# Mutating a minibinder against a bacterial thioesterase

The starting design was a 63-residue minibinder that lay along an exposed strand of its target, a bacterial thioesterase.

Target sequence: MTYRGVVYPWQCDHMGHMNVMWYVGKFDEATWQFFAMFGLTPSFLREQGRGMAAVQQNITYKRELRAGDVVSIRSGALEIREKAIRFFHEMYNDETGEVAATAEMTGVHLDTVLRKSCPFPGEVFDRARALIVPRKEESCRT

Starting binder: SSFEFKLNVRTDYDLEKDEATVYVKVSRDGESKYVTVTLKDFLKGSYIIKIKFKGYLFQILIN

Folding the sequences together gives this model.
């Protein structure tokens, strides 16, 4: 679990539905929590002159969320390569158990000083590889 | 019984120029809208790309 929170009224439109920008915001929080699980913390990236760049994002918005809805996100790795990781997020309405949105992401590791893609540190790569889960075909069917 | 929208974003980086070209597609029920944006000074900031489709405002965070 990479996020747990609620939908606040200021995150909603005049119809009481969560604005799409806040789906993106919650996914971004989940991404940083997920990266931290294998050592890609903001401080590590900043201190080492490293970065992550999203090269592909595929998001499906399935159901609206309303003020007061309780939300969680589950995340996992799909594939890790020398310089890139493919991973996913699933956003749930925890009261109903329904999936509200999904994201599949591809990120590339960068050396921001040399301005090029670069390999993940070995420990980071190994920890991320340990987080690989089977493809989430079942989430596409719910 | 979902409002199901799909958002597909591809970003091509030119790291030497510190530029990014972002290709956005949003779709629902076989209808699509496309936006292409070039971002400069990419490594120095975060950007939000906005696209309106079917009465919704979609926002894509690029950082």
């Amino acid at each position: 679990m990479t996020y747990r929170g609620v939908v606040y009224p200021w995150q909603c439109d005049h119809m009481g539905h969560m604005n799409v920008m806040w789906y993106v915001g919650k996914f971004d929080e989940a991404t940083w929590q997920f990266f931290a699980m294998f050592g890609l913390t903001p401080s590590f990236l900043r201190e080492q002159g490293r970065g992550m760049a999203a090269v592909q994002q595929n998001i499906t918005y399935k159901r609206e969320l309303r003020a007061g809805d309780v939300v969680s996100i589950r995340s996992g790795a799909l594939e890790i390569r020398e310089k890139a990781i493919r991973f996913f997020h699933e956003m749930y309405n925890d009261e109903t158990g329904e999936v509200a949105a999904t994201a599949e992401m591809t990120g590339v590791h960068l050396d921001t000083v040399l301005r090029k893609s670069c390999p993940f540190p070995g420990e980071v790569f190994d920890r991320a590889r340990a987080l690989i889960v089977p493809r989430k075909e079942e989430s596409c069917r719910t | 019984s979902s409002f199901e929208f799909k958002l597909n974003v591809r970003t091509d980086y030119d790291l030497e120029k510190d530029e990014a070209t972002v290709y956005v597609k949003v779709s629902r029920d076989g209808e699509s809208k496309y936006v292409t944006v070039t971002l400069k000074d990419f490594l120095k900031g975060s950007y939000i790309i906005k696209i309106k489709f079917k009465g919704y405002l979609f926002q894509i965070l690029i950082n």

The complexes described here were modeled, and every binding outcome is a prediction drawn from those models.

The binder's first strand paired with the target's through backbone hydrogen bonds from binder Phe5, Leu7, Val9 and Thr11 to target Tyr61, Ile59, Gln57 and Val55, respectively. Its fifth strand faced the target's helical residues Val20, Met21 and Asp28. Each round mutated the best design so far, called the parent, and was compared with it. All mutations were in the binder.

## Round 1: T11W and F58V

Binder Thr11 paired with target Val55, and binder Phe58 packed against target Val20 and Tyr61. Predicted affinity was far lower, and the variant could not be placed reliably. Tryptophan may have crowded the paired strands, or valine may have left a gap.

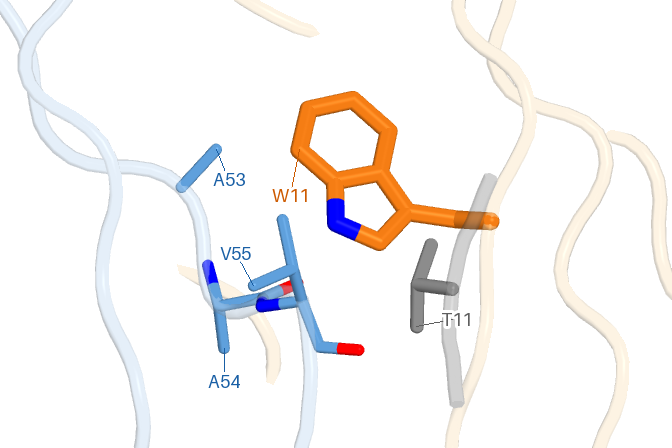
T11W beside target Ala53, Ala54 and Val55, with the old side chain gray, the new one orange and target residues blue. In every panel, a dashed line is a polar contact in that particular model; the discussion ignores those that don't recur across predictions.

## Round 2: S2D and K6T

Binder Ser2, in a loop, had no stable target contact, and Lys6, in the first strand, grazed target Ile59 and Thr60. Predicted affinity was essentially unchanged. The replacements were just as loosely engaged, suggesting that these side chains contributed little.

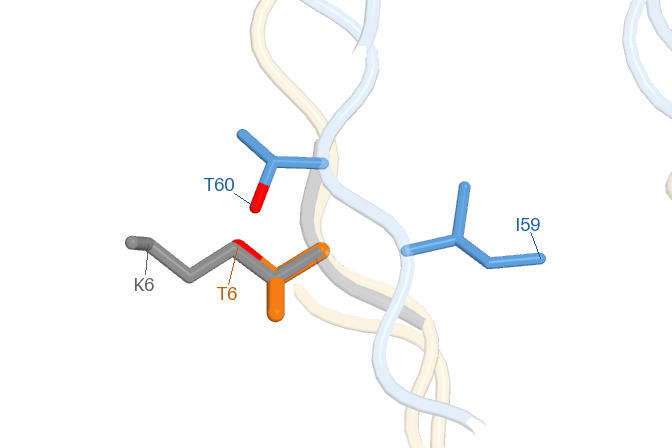
K6T beside target Ile59 and Thr60.

## Round 3: F5M and R10A

Binder Phe5 paired with and packed against target Tyr61, while its strand neighbor Arg10 brushed target Val55 and Gln56. The variant matched the parent in predicted affinity. Met5 kept both interactions and Ala10 remained peripheral, so neither the ring nor the charge appeared essential.

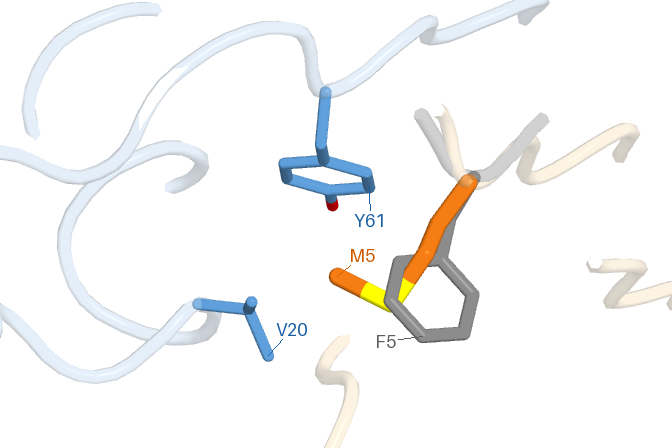
F5M beside target Val20 and Tyr61.

## Round 4: K6I and V9Y

Binder Lys6 lay at the margin near target Ile59 and Thr60. Binder Val9 paired with and packed against target Gln57, and its backbone bonded to Gln56. Predicted affinity came out much lower. Ile6 stayed marginal, and Tyr9 kept Gln57 but exchanged the Gln56 bond for one to the backbone of target Ala54. Binder Leu7 lost its packing on target Ile59 and Tyr61, possibly because the bulky ring disturbed the strand.

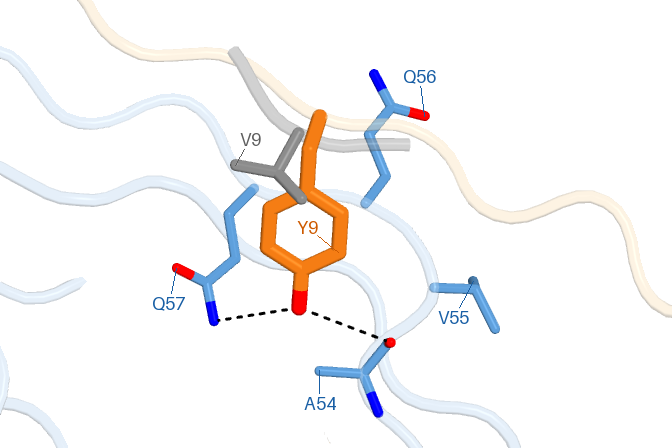
V9Y beside target Ala54, Val55, Gln56 and Gln57.

## Round 5: F5L and V9F

These mutations replaced binder Phe5, against target Tyr61, and Val9, against target Gln56 and Gln57. Predicted affinity was lower. Both new residues retained the old contacts, leaving the decline unexplained, although this was again a variant with a ring at position 9.

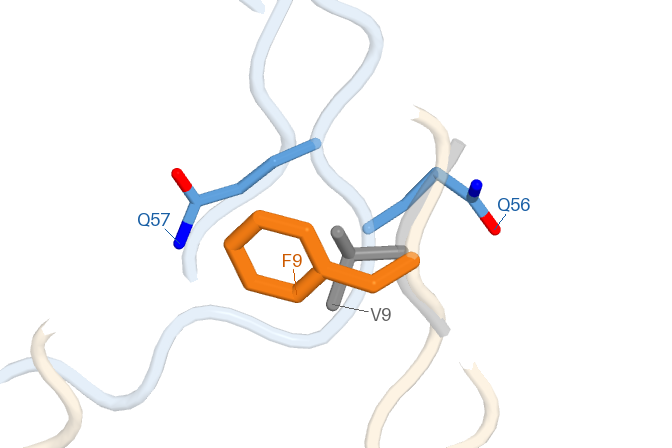
V9F beside target Gln56 and Gln57.

## Round 6: F5N and L7F

Binder Phe5 and Leu7 both packed against target Tyr61, and Leu7 also paired with and packed against Ile59. The result was a far lower predicted affinity, with no dependable binding pose. Asparagine offers little nonpolar surface and phenylalanine needs more room than leucine, so either could have upset this patch.

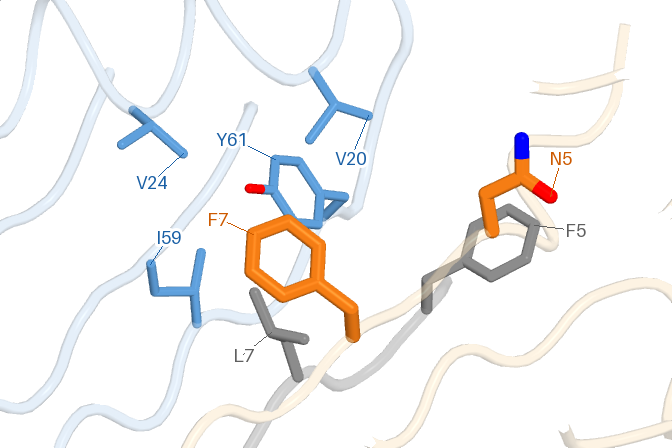
L7F and F5N beside target Val20, Val24, Ile59 and Tyr61.

## Round 7: Y13P and L57Y

Binder Tyr13 covered target Ala53 to Val55 and bonded to the Ala54 backbone, while Leu57, in the fifth strand, grazed target Val20. Predicted affinity fell sharply, and the model settled on no convincing complex. Proline lacks a backbone NH and may have distorted the first strand, though its effect was not isolated.

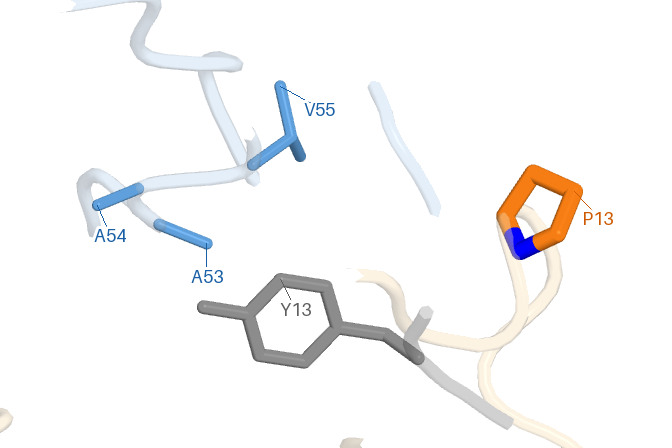
Y13P, overlaid on the parent's pose, beside target Ala53, Ala54 and Val55.

## Round 8: L7M and R10P

Binder Leu7 rested on target Ile59 and Tyr61, and Arg10 only skimmed target Val55 and Gln56. The pair gave a much lower predicted affinity and no trustworthy pose. Since alanine had been tolerated at position 10, proline's disruption of the strand backbone was a likelier cause than the loss of arginine.

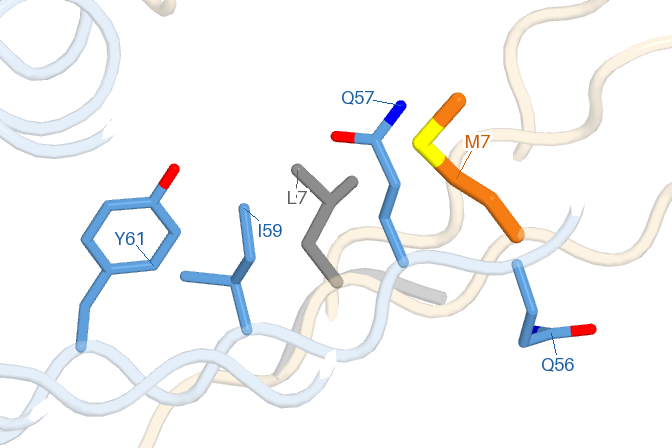
L7M, overlaid on the parent's pose, beside target Gln56, Gln57, Ile59 and Tyr61.

## Round 9: Y13V and Q59A

Binder Tyr13 lay over target Ala53 to Val55, and binder Gln59 packed against target Met21. Predicted affinity was higher, and this variant became the parent. Val13 made no stable target contact, but binder Thr11 now packed against target Val55 and binder Phe42 against target Ala53. Ala59 still reached Met21. Smaller side chains may have let the surfaces settle together, although neither mutation was tested alone.

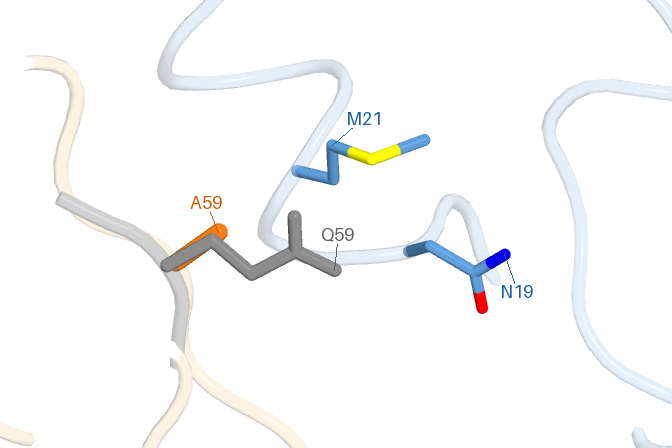
Q59A beside target Asn19 and Met21.

## Round 10: T11N and F42M

Binder Thr11 paired with and packed against target Val55 and bonded to the Ala54 backbone, while the binder loop residue Phe42 touched target Ala53. This variant had lower predicted affinity. Asn11 preserved threonine's contacts, but Met42 left Ala53. That lost packing, or asparagine's weaker preference for strands, could account for the decline.

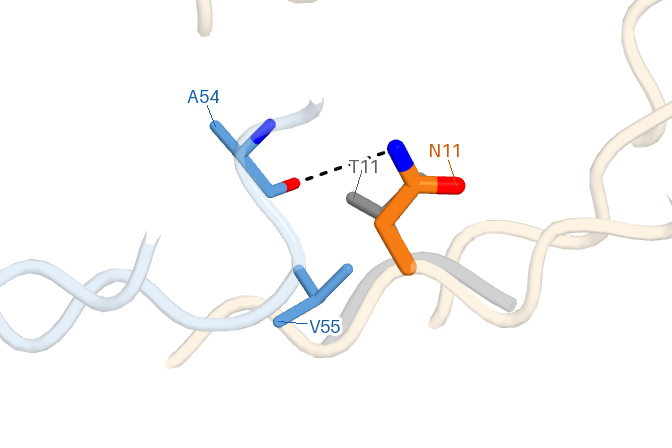
T11N beside target Ala54 and Val55.

## Round 11: R10K and E16D

Binder Arg10 brushed target Val55 and Gln56, and the backbone of binder Glu16, in a loop, bonded to target Arg115. Predicted affinity held level. Lys10 stayed peripheral and Asp16 lost the bond, which therefore seemed dispensable.

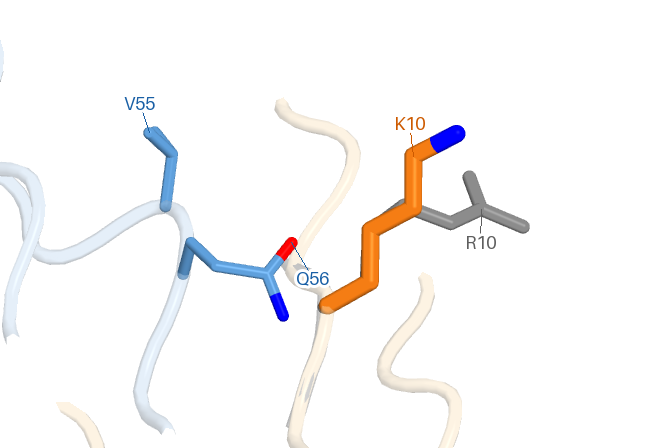
R10K beside target Val55 and Gln56.

## Round 12: V9M and N63D

Binder Val9 engaged target Gln56 and Gln57, and the terminal Asn63 lightly touched target Asp28 and Met52 to Ala54. Predicted affinity was lower than the parent's. Met9 spread across target Ala54 to Gln57, binder Leu7 lost its packing on target Tyr61, and Asp63 sat close to the like-charged Asp28. Crowding and repulsion were both plausible causes.

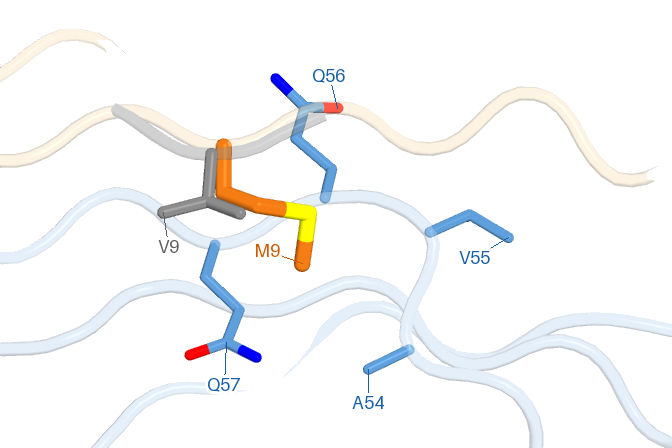
V9M beside target Ala54, Val55, Gln56 and Gln57.

## Round 13: F3L and L57F

Binder Phe3 packed against target Lys62 and Arg63, loop against loop, and binder Leu57 grazed target Val20. No real change in predicted affinity followed. Leu3 added packing on target Tyr61 and Glu64 and a backbone bond with Lys62, while Phe57 remained marginal. The extra contacts brought no evident benefit.

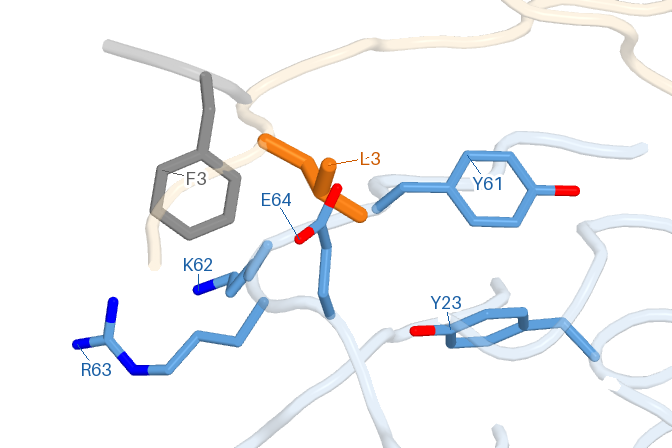
F3L beside target Tyr23, Tyr61, Lys62, Arg63 and Glu64.

## Round 14: V9T and E16T

Binder Val9 packed against and paired with target Gln57, and binder Glu16 made a backbone bond to target Arg115. Predicted affinity was far lower, and no reliable pose emerged. The Arg115 bond had been expendable in round 11, so suspicion fell on Thr9, which resembles valine in shape but replaces a methyl with a polar hydroxyl.

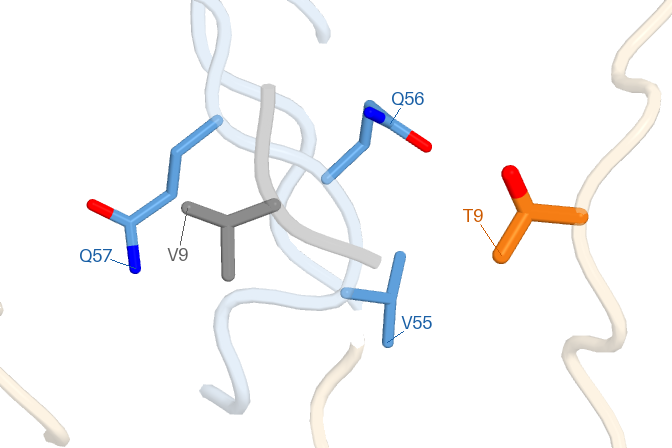
V9T, overlaid on the parent's pose, beside target Val55, Gln56 and Gln57.

## Round 15: L15I and L61I

The binder's loop residue Leu15 packed against target Leu110, Arg115 and Lys116, with a backbone bond to Arg115. Its fifth-strand Leu61 touched target Asp28 and bonded through its backbone to Gln57. Predicted affinity stayed about the same. Ile15 gave up Leu110 and its bond, while Ile61 added target Val24. Both sites apparently accepted a similar nonpolar side chain.

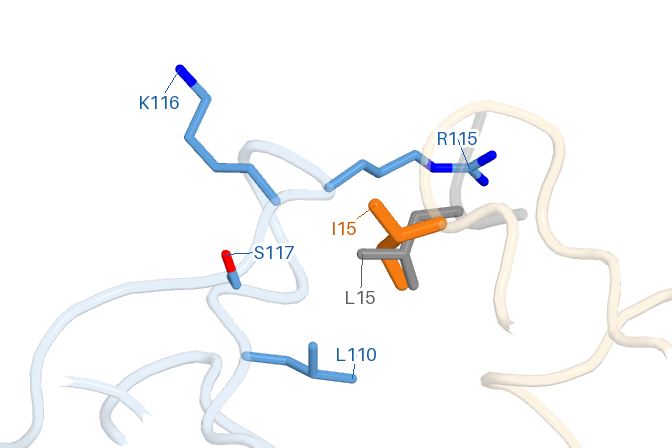
L15I beside target Leu110, Arg115, Lys116 and Ser117.

## Round 16: L7Q and I62V

Binder Leu7 paired with target Ile59 and packed against it and Tyr61, while Ile62, in the fifth strand, grazed target Gln57. The variant showed higher predicted affinity and became the parent. Gln7 kept leucine's contacts and added a hydrogen bond to Tyr61, and Val62 had no stable contact.

Elsewhere, binder Leu61 reached target Val24 and binder Asn63 paired with target Ala54. Binder Phe58 lost its packing, and Val9 its bond to target Gln56. Glutamine may suit this site by combining a packing stem with a polar tip, but the gain belonged to the pair of mutations.

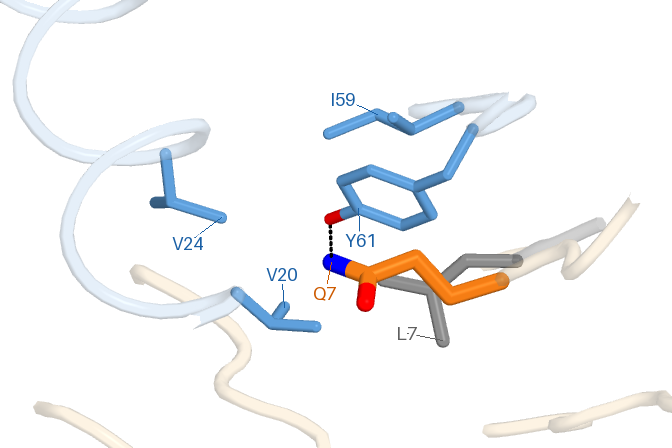
L7Q beside target Val20, Val24, Ile59 and Tyr61.

## Round 17: R10Y and L15E

Binder Arg10 skimmed target Val55, and binder Leu15 packed against target Leu110, Arg115 and Lys116. A much lower predicted affinity resulted. Tyr10 stayed peripheral, while Glu15 kept Arg115 and Lys116, bonded to the target's Ser117 backbone and lost Leu110. Isoleucine had lost Leu110 without penalty, so placing a charge here was the more plausible problem, despite the basic neighbors.

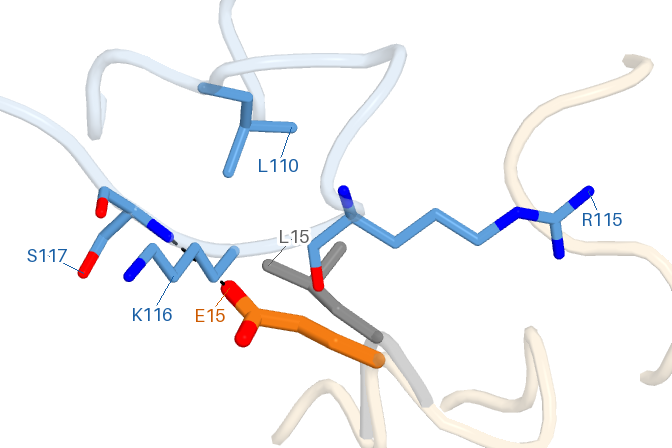
L15E beside target Leu110, Arg115, Lys116 and Ser117.

## Round 18: Q7D and L61Q

Binder Gln7 packed against and bonded to target Ile59 and Tyr61. Binder Leu61 packed against target Val24 and Asp28, with a backbone bond to Gln57. Predicted affinity was far below the parent's. Gln61 lost stable contact and the strand slipped register, so that Asp7 paired with target Tyr61 and Val9 with target Ile59. The short, charged aspartate and the loss of leucine's nonpolar surface may both have loosened the original alignment.

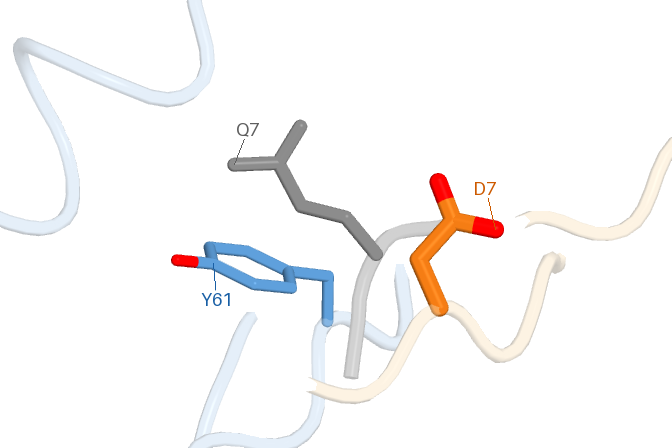
Q7D beside target Tyr61, with the parent overlaid on the new pose.

## Round 19: R10K and L43Y

Binder Arg10 brushed target Val55, and the binder loop residue Leu43 grazed target Leu110 and Thr112. Predicted affinity was lower. Lys10 remained marginal, while Tyr43 packed against target Arg115. R10K had been tolerated on an earlier parent, which pointed to tyrosine, although its new contact did not explain the loss.

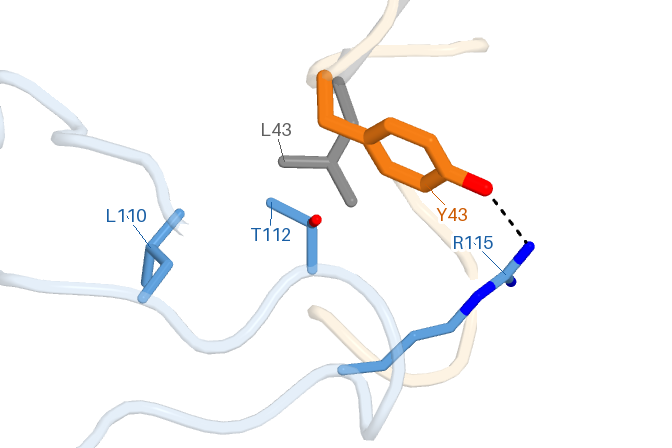
L43Y beside target Leu110, Thr112 and Arg115.

## Final design

The best design came from round 16 and carried L7Q, Y13V, Q59A and I62V. It had a confidently modeled interface and higher predicted affinity than the start.

Final binder: SSFEFKQNVRTDVDLEKDEATVYVKVSRDGESKYVTVTLKDFLKGSYIIKIKFKGYLFAILVN

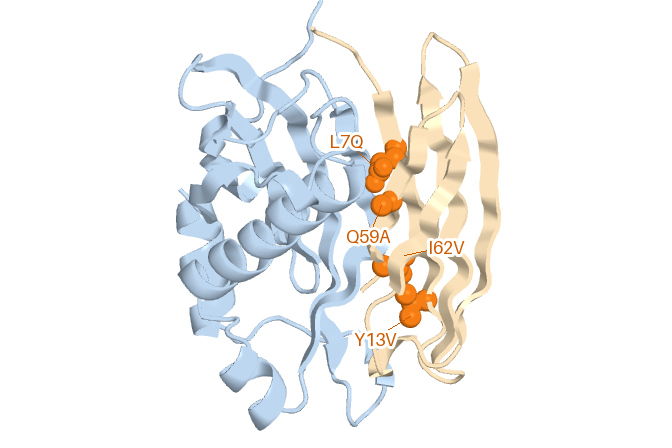
The final complex, with the target pale blue, the binder pale orange and the side chains that differ from the start as orange spheres.

## What the predictions favored

The predictions favored a binder strand held in register along target Val55 to Tyr61 through positions 5, 7, 9 and 11. The preferred side chains were phenylalanine or methionine at 5, glutamine at 7 to pack and bond with target Tyr61, compact nonpolar valine at 9, and threonine at 11. Binder positions 2, 6 and 10 tolerated some substitutions.

Around this strand, the models favored leucine or isoleucine at binder positions 15 and 61, Phe42 against target Ala53, neutral Asn63 bonded to target Asp28, and the smaller Val13 and Ala59. Predicted affinity was lower in variants with proline in the pairing strand, bulk at 9, 11 or 43, threonine at 9, glutamine at 61, or an acid at 7, 15 or 63. Because mutations were always paired, these single-position preferences remain inferences.